# Shaping a nanobody against a fervidolysin-like prodomain

A glutamate sits on a β-strand at one side of this binding site, placing a negative charge beside a patch of leucine, valine, isoleucine, methionine and phenylalanine. The site belongs to a fervidolysin-like N-terminal prodomain domain-containing protein from unclassified Zetaproteobacteria, and the binder is a nanobody (VHH). All structures and outcomes here are computed, and none has been measured.

Target sequence: MLSAGTSGKQFEANQLLVQFSADIPATKARAAIIAQGGRVVREIKAMQVYHVLLPVGNSLMDELERYRRIRGVIFAEASYRRPVRNSNVRE

Starting nanobody: DVQLVESGGGLVQPGGSLRLSCAASESISGIPFMAWYRQGPGEQRELVAVIIGPDNTYYADSVKGRFTISRDNAKNMVYLLMSNLRPEDTAVYYCNRLWASPWGQGTQVTVSS

Predicted starting complex, target first:
Amino acid sequence: MLSAGTSGKQFEANQLLVQFSADIPATKARAAIIAQGGRVVREIKAMQVYHVLLPVGNSLMDELERYRRIRGVIFAEASYRRPVRNSNVRE
Amino acid sequence: DVQLVESGGGLVQPGGSLRLSCAASESISGIPFMAWYRQGPGEQRELVAVIIGPDNTYYADSVKGRFTISRDNAKNMVYLLMSNLRPEDTAVYYCNRLWASPWGQGTQVTVSS
Repeated sequence: MLSAGTSGKQFEANQLLVQFSADIPATKARAAIIAQGGRVVREIKAMQVYHVLLPVGNSLMDELERYRRIRGVIFAEASYRRPVRNSNVRE
Repeated sequence: DVQLVESGGGLVQPGGSLRLSCAASESISGIPFMAWYRQGPGEQRELVAVIIGPDNTYYADSVKGRFTISRDNAKNMVYLLMSNLRPEDTAVYYCNRLWASPWGQGTQVTVSS
């Protein structure tokens, strides 16, 4: 489930960013993400950076640890959630 | 959560230089993916530069060779050094984690004689 702009429902979306080494072909990088159950929604091909949606219900920290162990991953970061300015509409 | 505040914008002549700063309220050493974006008048916001970790950088073609992104984790700062500025670089510039929301107020850069 995407967290923004899809079905009109708001979900707490588990997301991460991952960078693969240039030595890893993009097809293998995408295959590794798919094998973890991830869905690529954005990329910067020149940097081998992928924005990945994670399966609902999985622990974000467990997923992050799994991605960091994938062969060729240089960096992985959990989705950074910035505080919304004191909105009483809970936005 | 980390608050990010942009500063350093202003009015500059074509060919000039300007350094933008992005001050983080907390440590950024655990935030490897940082970026600068800009939005010109009537345009969509576009990615300008990315830094991953200490010095792995990417630039949009329109600024490559003229702009330099850097970070100082000890000072919790991200910088964008802009050189050889052109009128088309006029925009509000934003700092953020790569592909994150929400956006700050940004800092206005105006390149004009």

Residues are numbered sequentially along each chain, without an antibody numbering scheme. Substitutions are always in the nanobody, and target residues are identified as such.

In the starting model, the nanobody's CDR1 lays P32 and F33 against that glutamate, target E77, and nearby F75. In CDR2, V50, I52 and Y58 gather around the target's helical M47. CDR3 pairs R97 with target E77 and rests L98 and W99 on the strands bearing target L17 and I44. Each mutant is compared with the parent, the best design up to that point.

## 1. I52V/N96Y/S101R

Predicted binding is far weaker for I52V/N96Y/S101R, and the model finds no reliable pose. In the parent, I52 packs against target Q19, M47 and F75, while N96 and S101 in CDR3 only graze target R82. A bulky tyrosine could disturb the base of the loop, and an arginine could repel R82, but the effects cannot be separated.

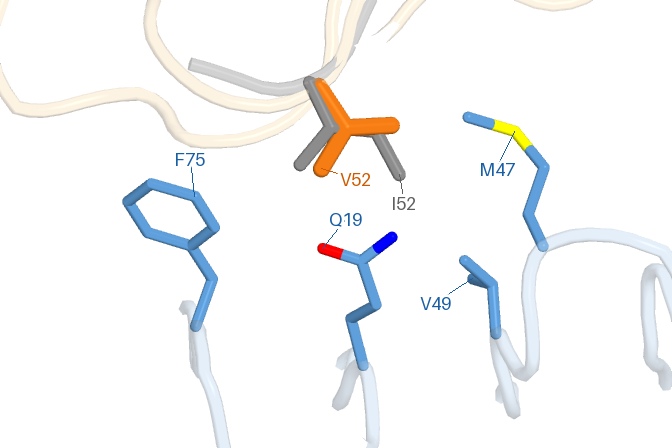
I52V laid onto the parent's pose near target Q19, M47 and F75, with the old side chain gray, the new one orange and target residues blue. In every panel, a dashed line is a polar contact in that particular model; the text follows the consensus of the predictions, so the two can differ.

## 2. T57I

T57I leaves the modelled interface about as good as before. Threonine and isoleucine at this CDR2 position both just brush target M47, so the extra hydrophobic surface appears to go unused. Nearby, I52 loses its contact with target Q19. The parent stays.

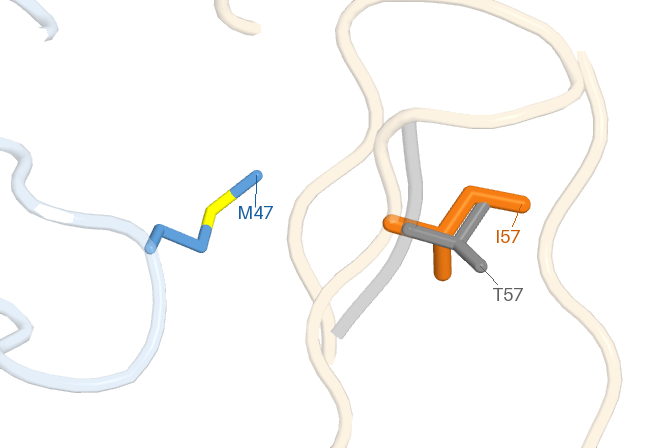
T57I beside target M47.

## 3. F33L/R97I/L98T

The mutant F33L/R97I/L98T is much less likely to bind, by the model, and has no dependable pose. The parent's F33 spreads over target L17, V18, Q19, V49, F75 and E77, R97 forms a salt bridge to E77, and L98 covers target L17 and I44. Losing an aromatic ring, a charge and some hydrophobic bulk together probably leaves too little to seat the nanobody.

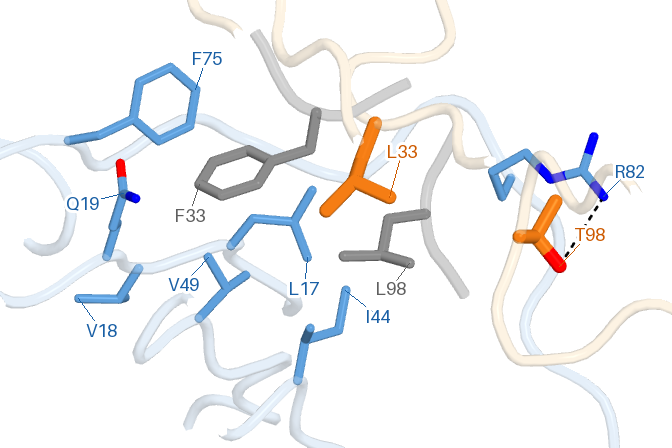
F33L and L98T with target L17, Q19, I44, V49 and F75.

## 4. P32D

With P32D the modelled interface improves, and this mutant becomes the parent. Proline packs against target F75 and E77. Aspartate keeps the F75 contact and adds a hydrogen bond from its backbone to E77, while P102 in CDR3 loses touch with target R82.

Placing one carboxylate near another is normally unfavorable, so the gain is unlikely to come from charge. Proline has no backbone NH to donate, and replacing it plausibly lets CDR1 hydrogen-bond more fully to the target strand.

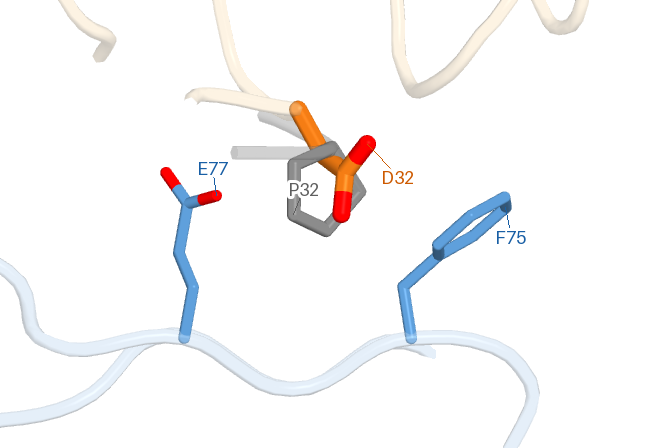
P32D next to target F75 and E77.

## 5. G30S/D32T/I52K

G30S/D32T/I52K weakens predicted binding. S30 loses the glycine's faint contact with target E77, and T32 retains packing on target F75 without the backbone hydrogen bond. K52 hydrogen-bonds to target Q19 but gives up the isoleucine's packing there and on M47 and F75. F33 also loses target L17, V18 and E77 while gaining M47. The new polar contact seems a poor exchange for these losses.

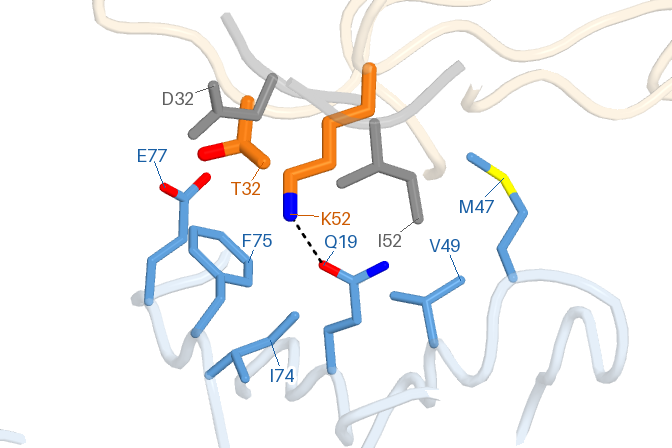
I52K and D32T among target Q19, M47, F75 and E77.

## 6. V50Y/I52L/W99V

The modelled interface deteriorates sharply with V50Y/I52L/W99V, leaving no trustworthy pose. The parent's W99 lies across target L17, R42, E43, I44, V49 and H51, a surface that valine is too small to cover. In CDR2, tyrosine may crowd the place where V50 meets target M47, and leucine changes the branching next to it. Any of these could contribute.

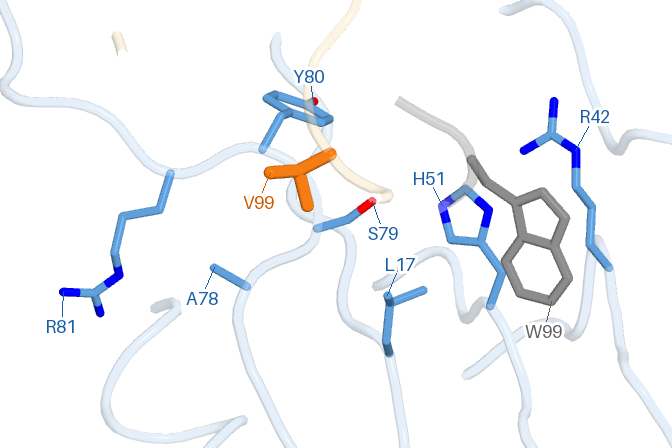
W99V laid onto the parent's pose near target L17, R42 and H51.

## 7. I31T/F33W/P54F

By the model, I31T/F33W/P54F is less likely to bind. W33 reaches the same target residues as phenylalanine, but the pose shifts, and positions 32 and 33 both lose their backbone hydrogen bonds to target E77. D32 also leaves target F75. T31 remains marginal, and F54 lacks even the proline's light touch on F75. The larger ring at 33 may push CDR1 out of register, although it is not tested alone.

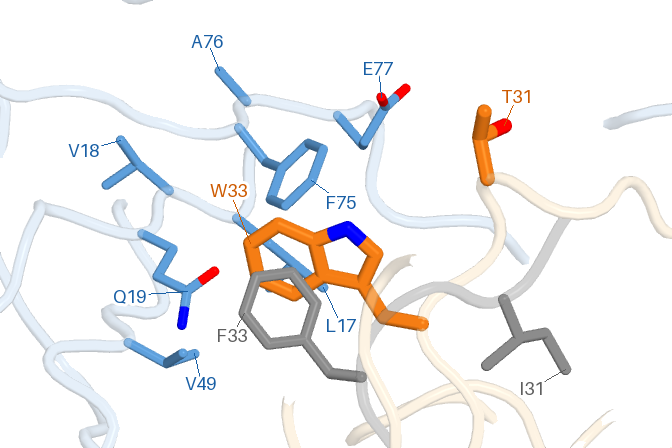
F33W and I31T with target L17, Q19, V49, F75 and E77.

## 8. I52V/G53S/R97K

I52V/G53S/R97K makes predicted binding much weaker, and no convincing pose emerges. In the parent, I52 packs on target Q19, M47 and F75, G53 skims F75, and R97 contacts both target E77 and the backbone of A78. Each substitution looks conservative. Glycine, however, permits backbone angles that other residues resist, so serine may distort the CDR2 turn.

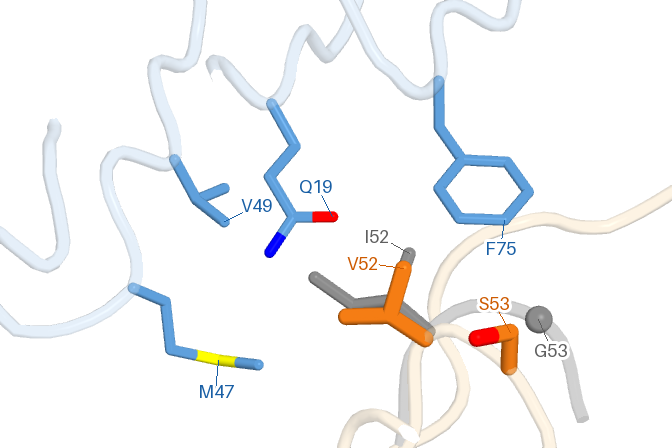
I52V and G53S laid onto the parent's pose near target Q19, M47 and F75.

## 9. I31L/F33E/Y58F

For I31L/F33E/Y58F the modelled interface deteriorates severely, and the model cannot place the nanobody with confidence. I31 is peripheral in the parent, and phenylalanine preserves the ring that Y58 lays on target I44, A46 and M47. F33E is the likeliest cause, since it puts a negative charge over the target's hydrophobic L17, V49 and F75, close to E77.

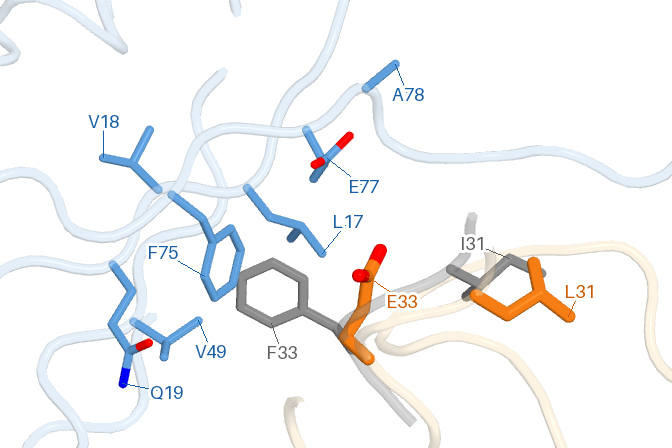
F33E and I31L with target L17, V49, F75 and E77.

## 10. F33L/L98V/W99D

F33L/L98V/W99D is far less likely to bind, by the model, and yields no credible pose. In the parent, F33, L98 and W99 converge on target L17. All of them shrink here, and aspartate brings a charge to the surface formerly under the tryptophan. The result fits a need for broad nonpolar coverage, without showing which residue matters most.

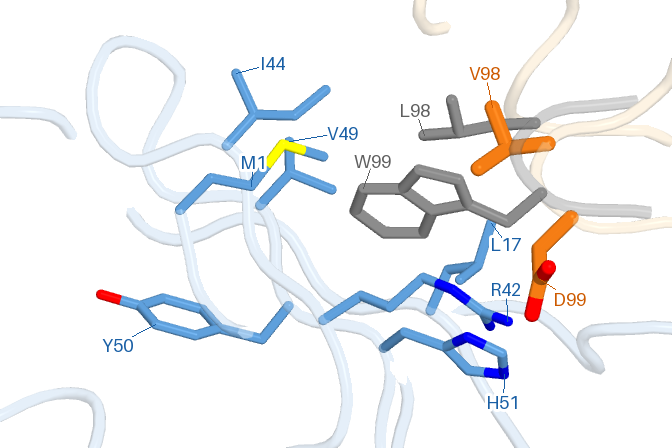
W99D and L98V laid onto the parent's pose near target L17, R42, I44 and H51.

## 11. G53N/Y58G/L98I

Predicted binding falls steeply with G53N/Y58G/L98I. Glycine at 58 removes the ring that covers target I44, A46 and M47, leaving only a glancing contact with M47. I98 keeps target I44 but loses L17, and N53 makes no lasting contact. Elsewhere, F33 loses target V18 and the R97 salt bridge to target E77 disappears. Exposing the helical patch is a plausible cause, as is another replacement of G53.

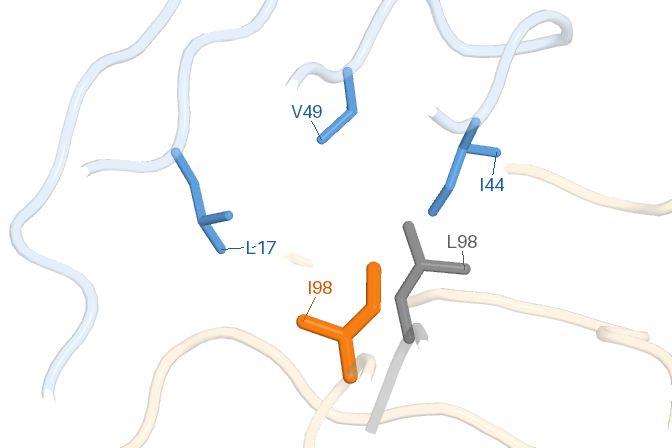
L98I with target L17, I44 and V49.

## 12. D32G/R97Y/L98A

D32G/R97Y/L98A causes a large deterioration of the modelled interface, and the pose becomes uncertain. Glycine has no side chain to rest on target F75, tyrosine cannot form the arginine's salt bridge to target E77, and alanine is probably too short to reach target L17 and I44. With CDR1 and CDR3 both altered, no single cause stands out.

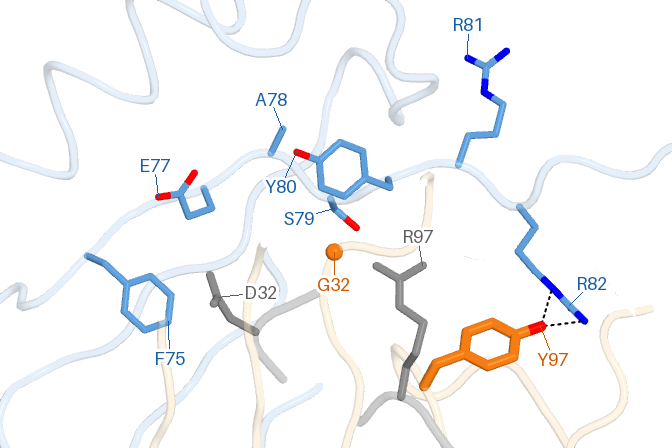
R97Y and D32G near target F75, E77, A78 and Y80.

## 13. D32H/T57S/R97K

Predicted binding is about unchanged by D32H/T57S/R97K, so the parent stays. H32 keeps the packing on target F75 and the backbone hydrogen bond to E77, and replaces the like-charge pairing with a side-chain hydrogen bond. K97 makes no steady contact, losing both target E77 and A78, while S57 still skims target M47. The nanobody's N56 also loses a hydrogen bond to target Q19. The gain at 32 may offset these losses, and the salt bridge is evidently dispensable in this combination.

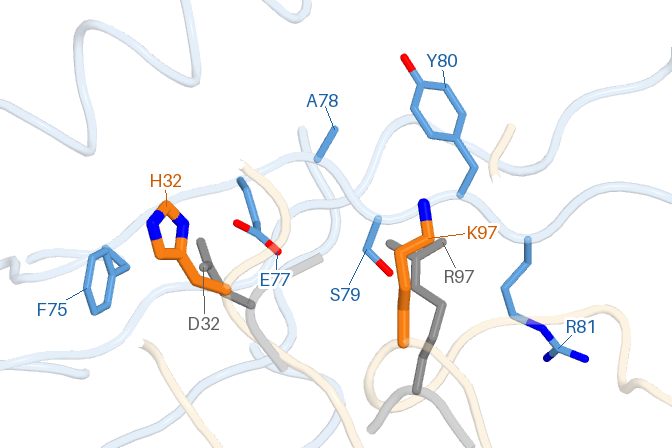
D32H and R97K near target F75, E77 and A78.

## 14. G30S/I31F/D32P

The model rates G30S/I31F/D32P about as likely to bind as the parent, which is retained. Restoring proline removes the backbone hydrogen bond at 32, but P32 packs on target F75 and E77, and F31 now packs on E77 too. S30 stays marginal. F33 gains target A76 and N56 gains target M47, so added packing may compensate for the missing bond.

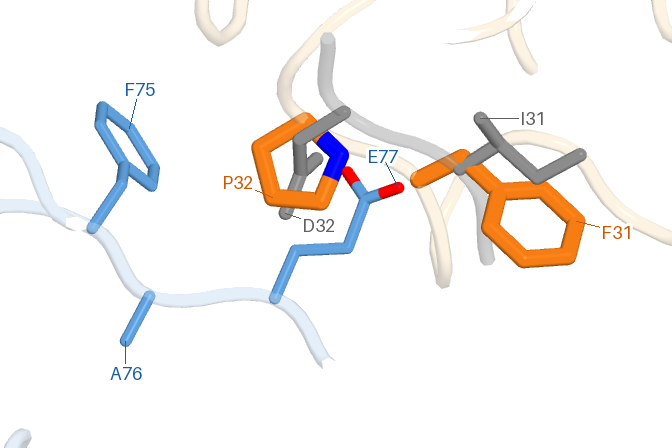
D32P and I31F beside target F75, A76 and E77.

## 15. I31F/D32G/S101E

With I31F/D32G/S101E the modelled interface deteriorates. G32 keeps the backbone hydrogen bond to target E77 but no longer packs on F75, and F33 loses target V18. F31 only brushes E77, and E101, like the serine, finds no steady partner. A backbone NH at 32 thus seems insufficient without a side chain to meet F75.

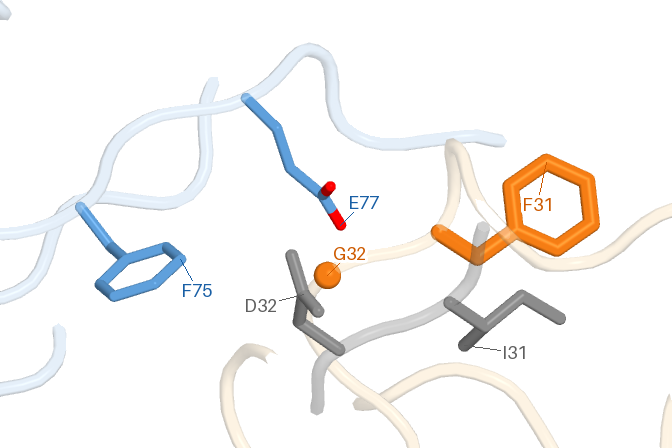
D32G and I31F near target F75 and E77.

## 16. I31F/N56S/S101E

I31F/N56S/S101E strengthens predicted binding and becomes the parent. E101 now packs on target Y80 and forms a salt bridge with target R82, extending the interface onto a loop. S56 preserves the asparagine's hydrogen bond to target Q19, and F31 remains peripheral. I52 gains target V49, while the nanobody's framework residue L47 loses target I44.

The salt bridge is an attractive explanation, but mutant 15 has the same glutamate without it. Its formation may depend on keeping D32, on introducing S56, or on both.

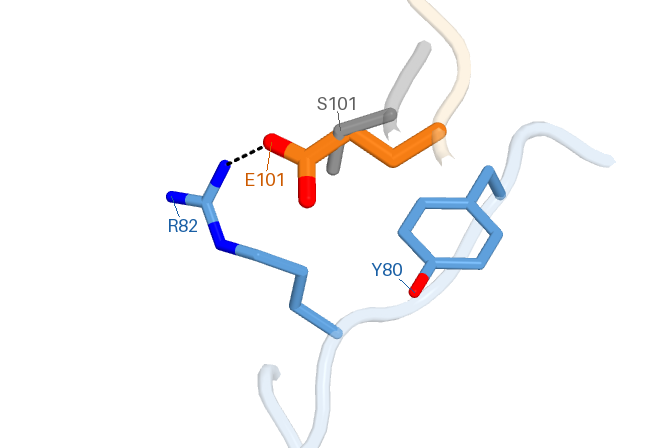
S101E with target Y80 and R82.

## 17. I28L/G30S/I52V

I28L/G30S/I52V is more likely to bind, by the model, and is carried forward. V52 keeps target Q19, M47 and F75 but loses V49. L28 makes no steady contact, and S30 grazes target E77 as glycine does. The contacts do not explain the gain. I52V also appears in mutants 1 and 8, so their poor showing probably reflects the accompanying substitutions or the different parent.

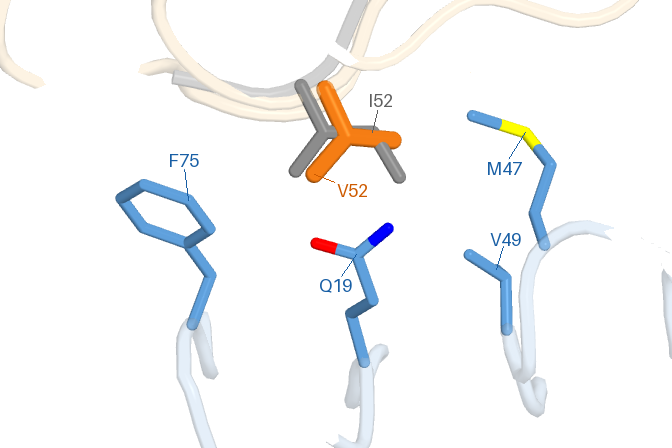
I52V among target Q19, M47, V49 and F75.

## The resulting design

Mutant 17 is the best design overall. It carries I28L/G30S/I31F/P32D/I52V/N56S/S101E, its interface is modelled with confidence, and its predicted binding is far stronger than that of the starting nanobody.

Final nanobody: DVQLVESGGGLVQPGGSLRLSCAASESLSSFDFMAWYRQGPGEQRELVAVIVGPDSTYYADSVKGRFTISRDNAKNMVYLLMSNLRPEDTAVYYCNRLWAEPWGQGTQVTVSS

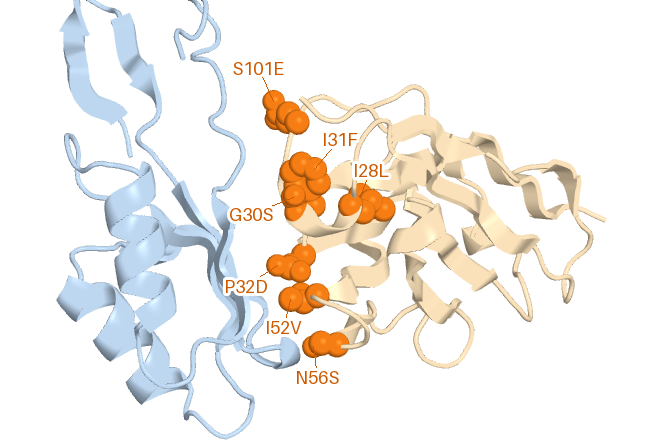
The final complex, with the target pale blue, the nanobody pale orange and side chains that differ from the start as orange spheres.

## What this target wants from a binder

The predictions favor broad hydrophobic coverage of the target's strands and helix. The nanobody supplies phenylalanine at 33 over target L17, V49 and F75, tryptophan at 99 over target L17, I44 and H51, and leucine at 98 against target I44. Around target M47, it uses tyrosine at 58, valine at 50, and valine or isoleucine at 52.

At the rim, the predictions favor well-placed polar groups. Position 32 does well with a side chain that reaches target F75 and a backbone NH for E77, as aspartate and histidine provide. R97 pairs with target E77, though other contacts may substitute for it. Serine or asparagine at 56 can hydrogen-bond to target Q19, and glutamate at 101 can reach target Y80 and R82 in a suitable background.

The changes to avoid are shrinking or charging F33 and W99, enlarging F33, shrinking L98, stripping the side chain from 32 or 58, putting lysine at 52, and replacing G53. Each occurs only alongside other substitutions, so these cautions are inferences from the predictions.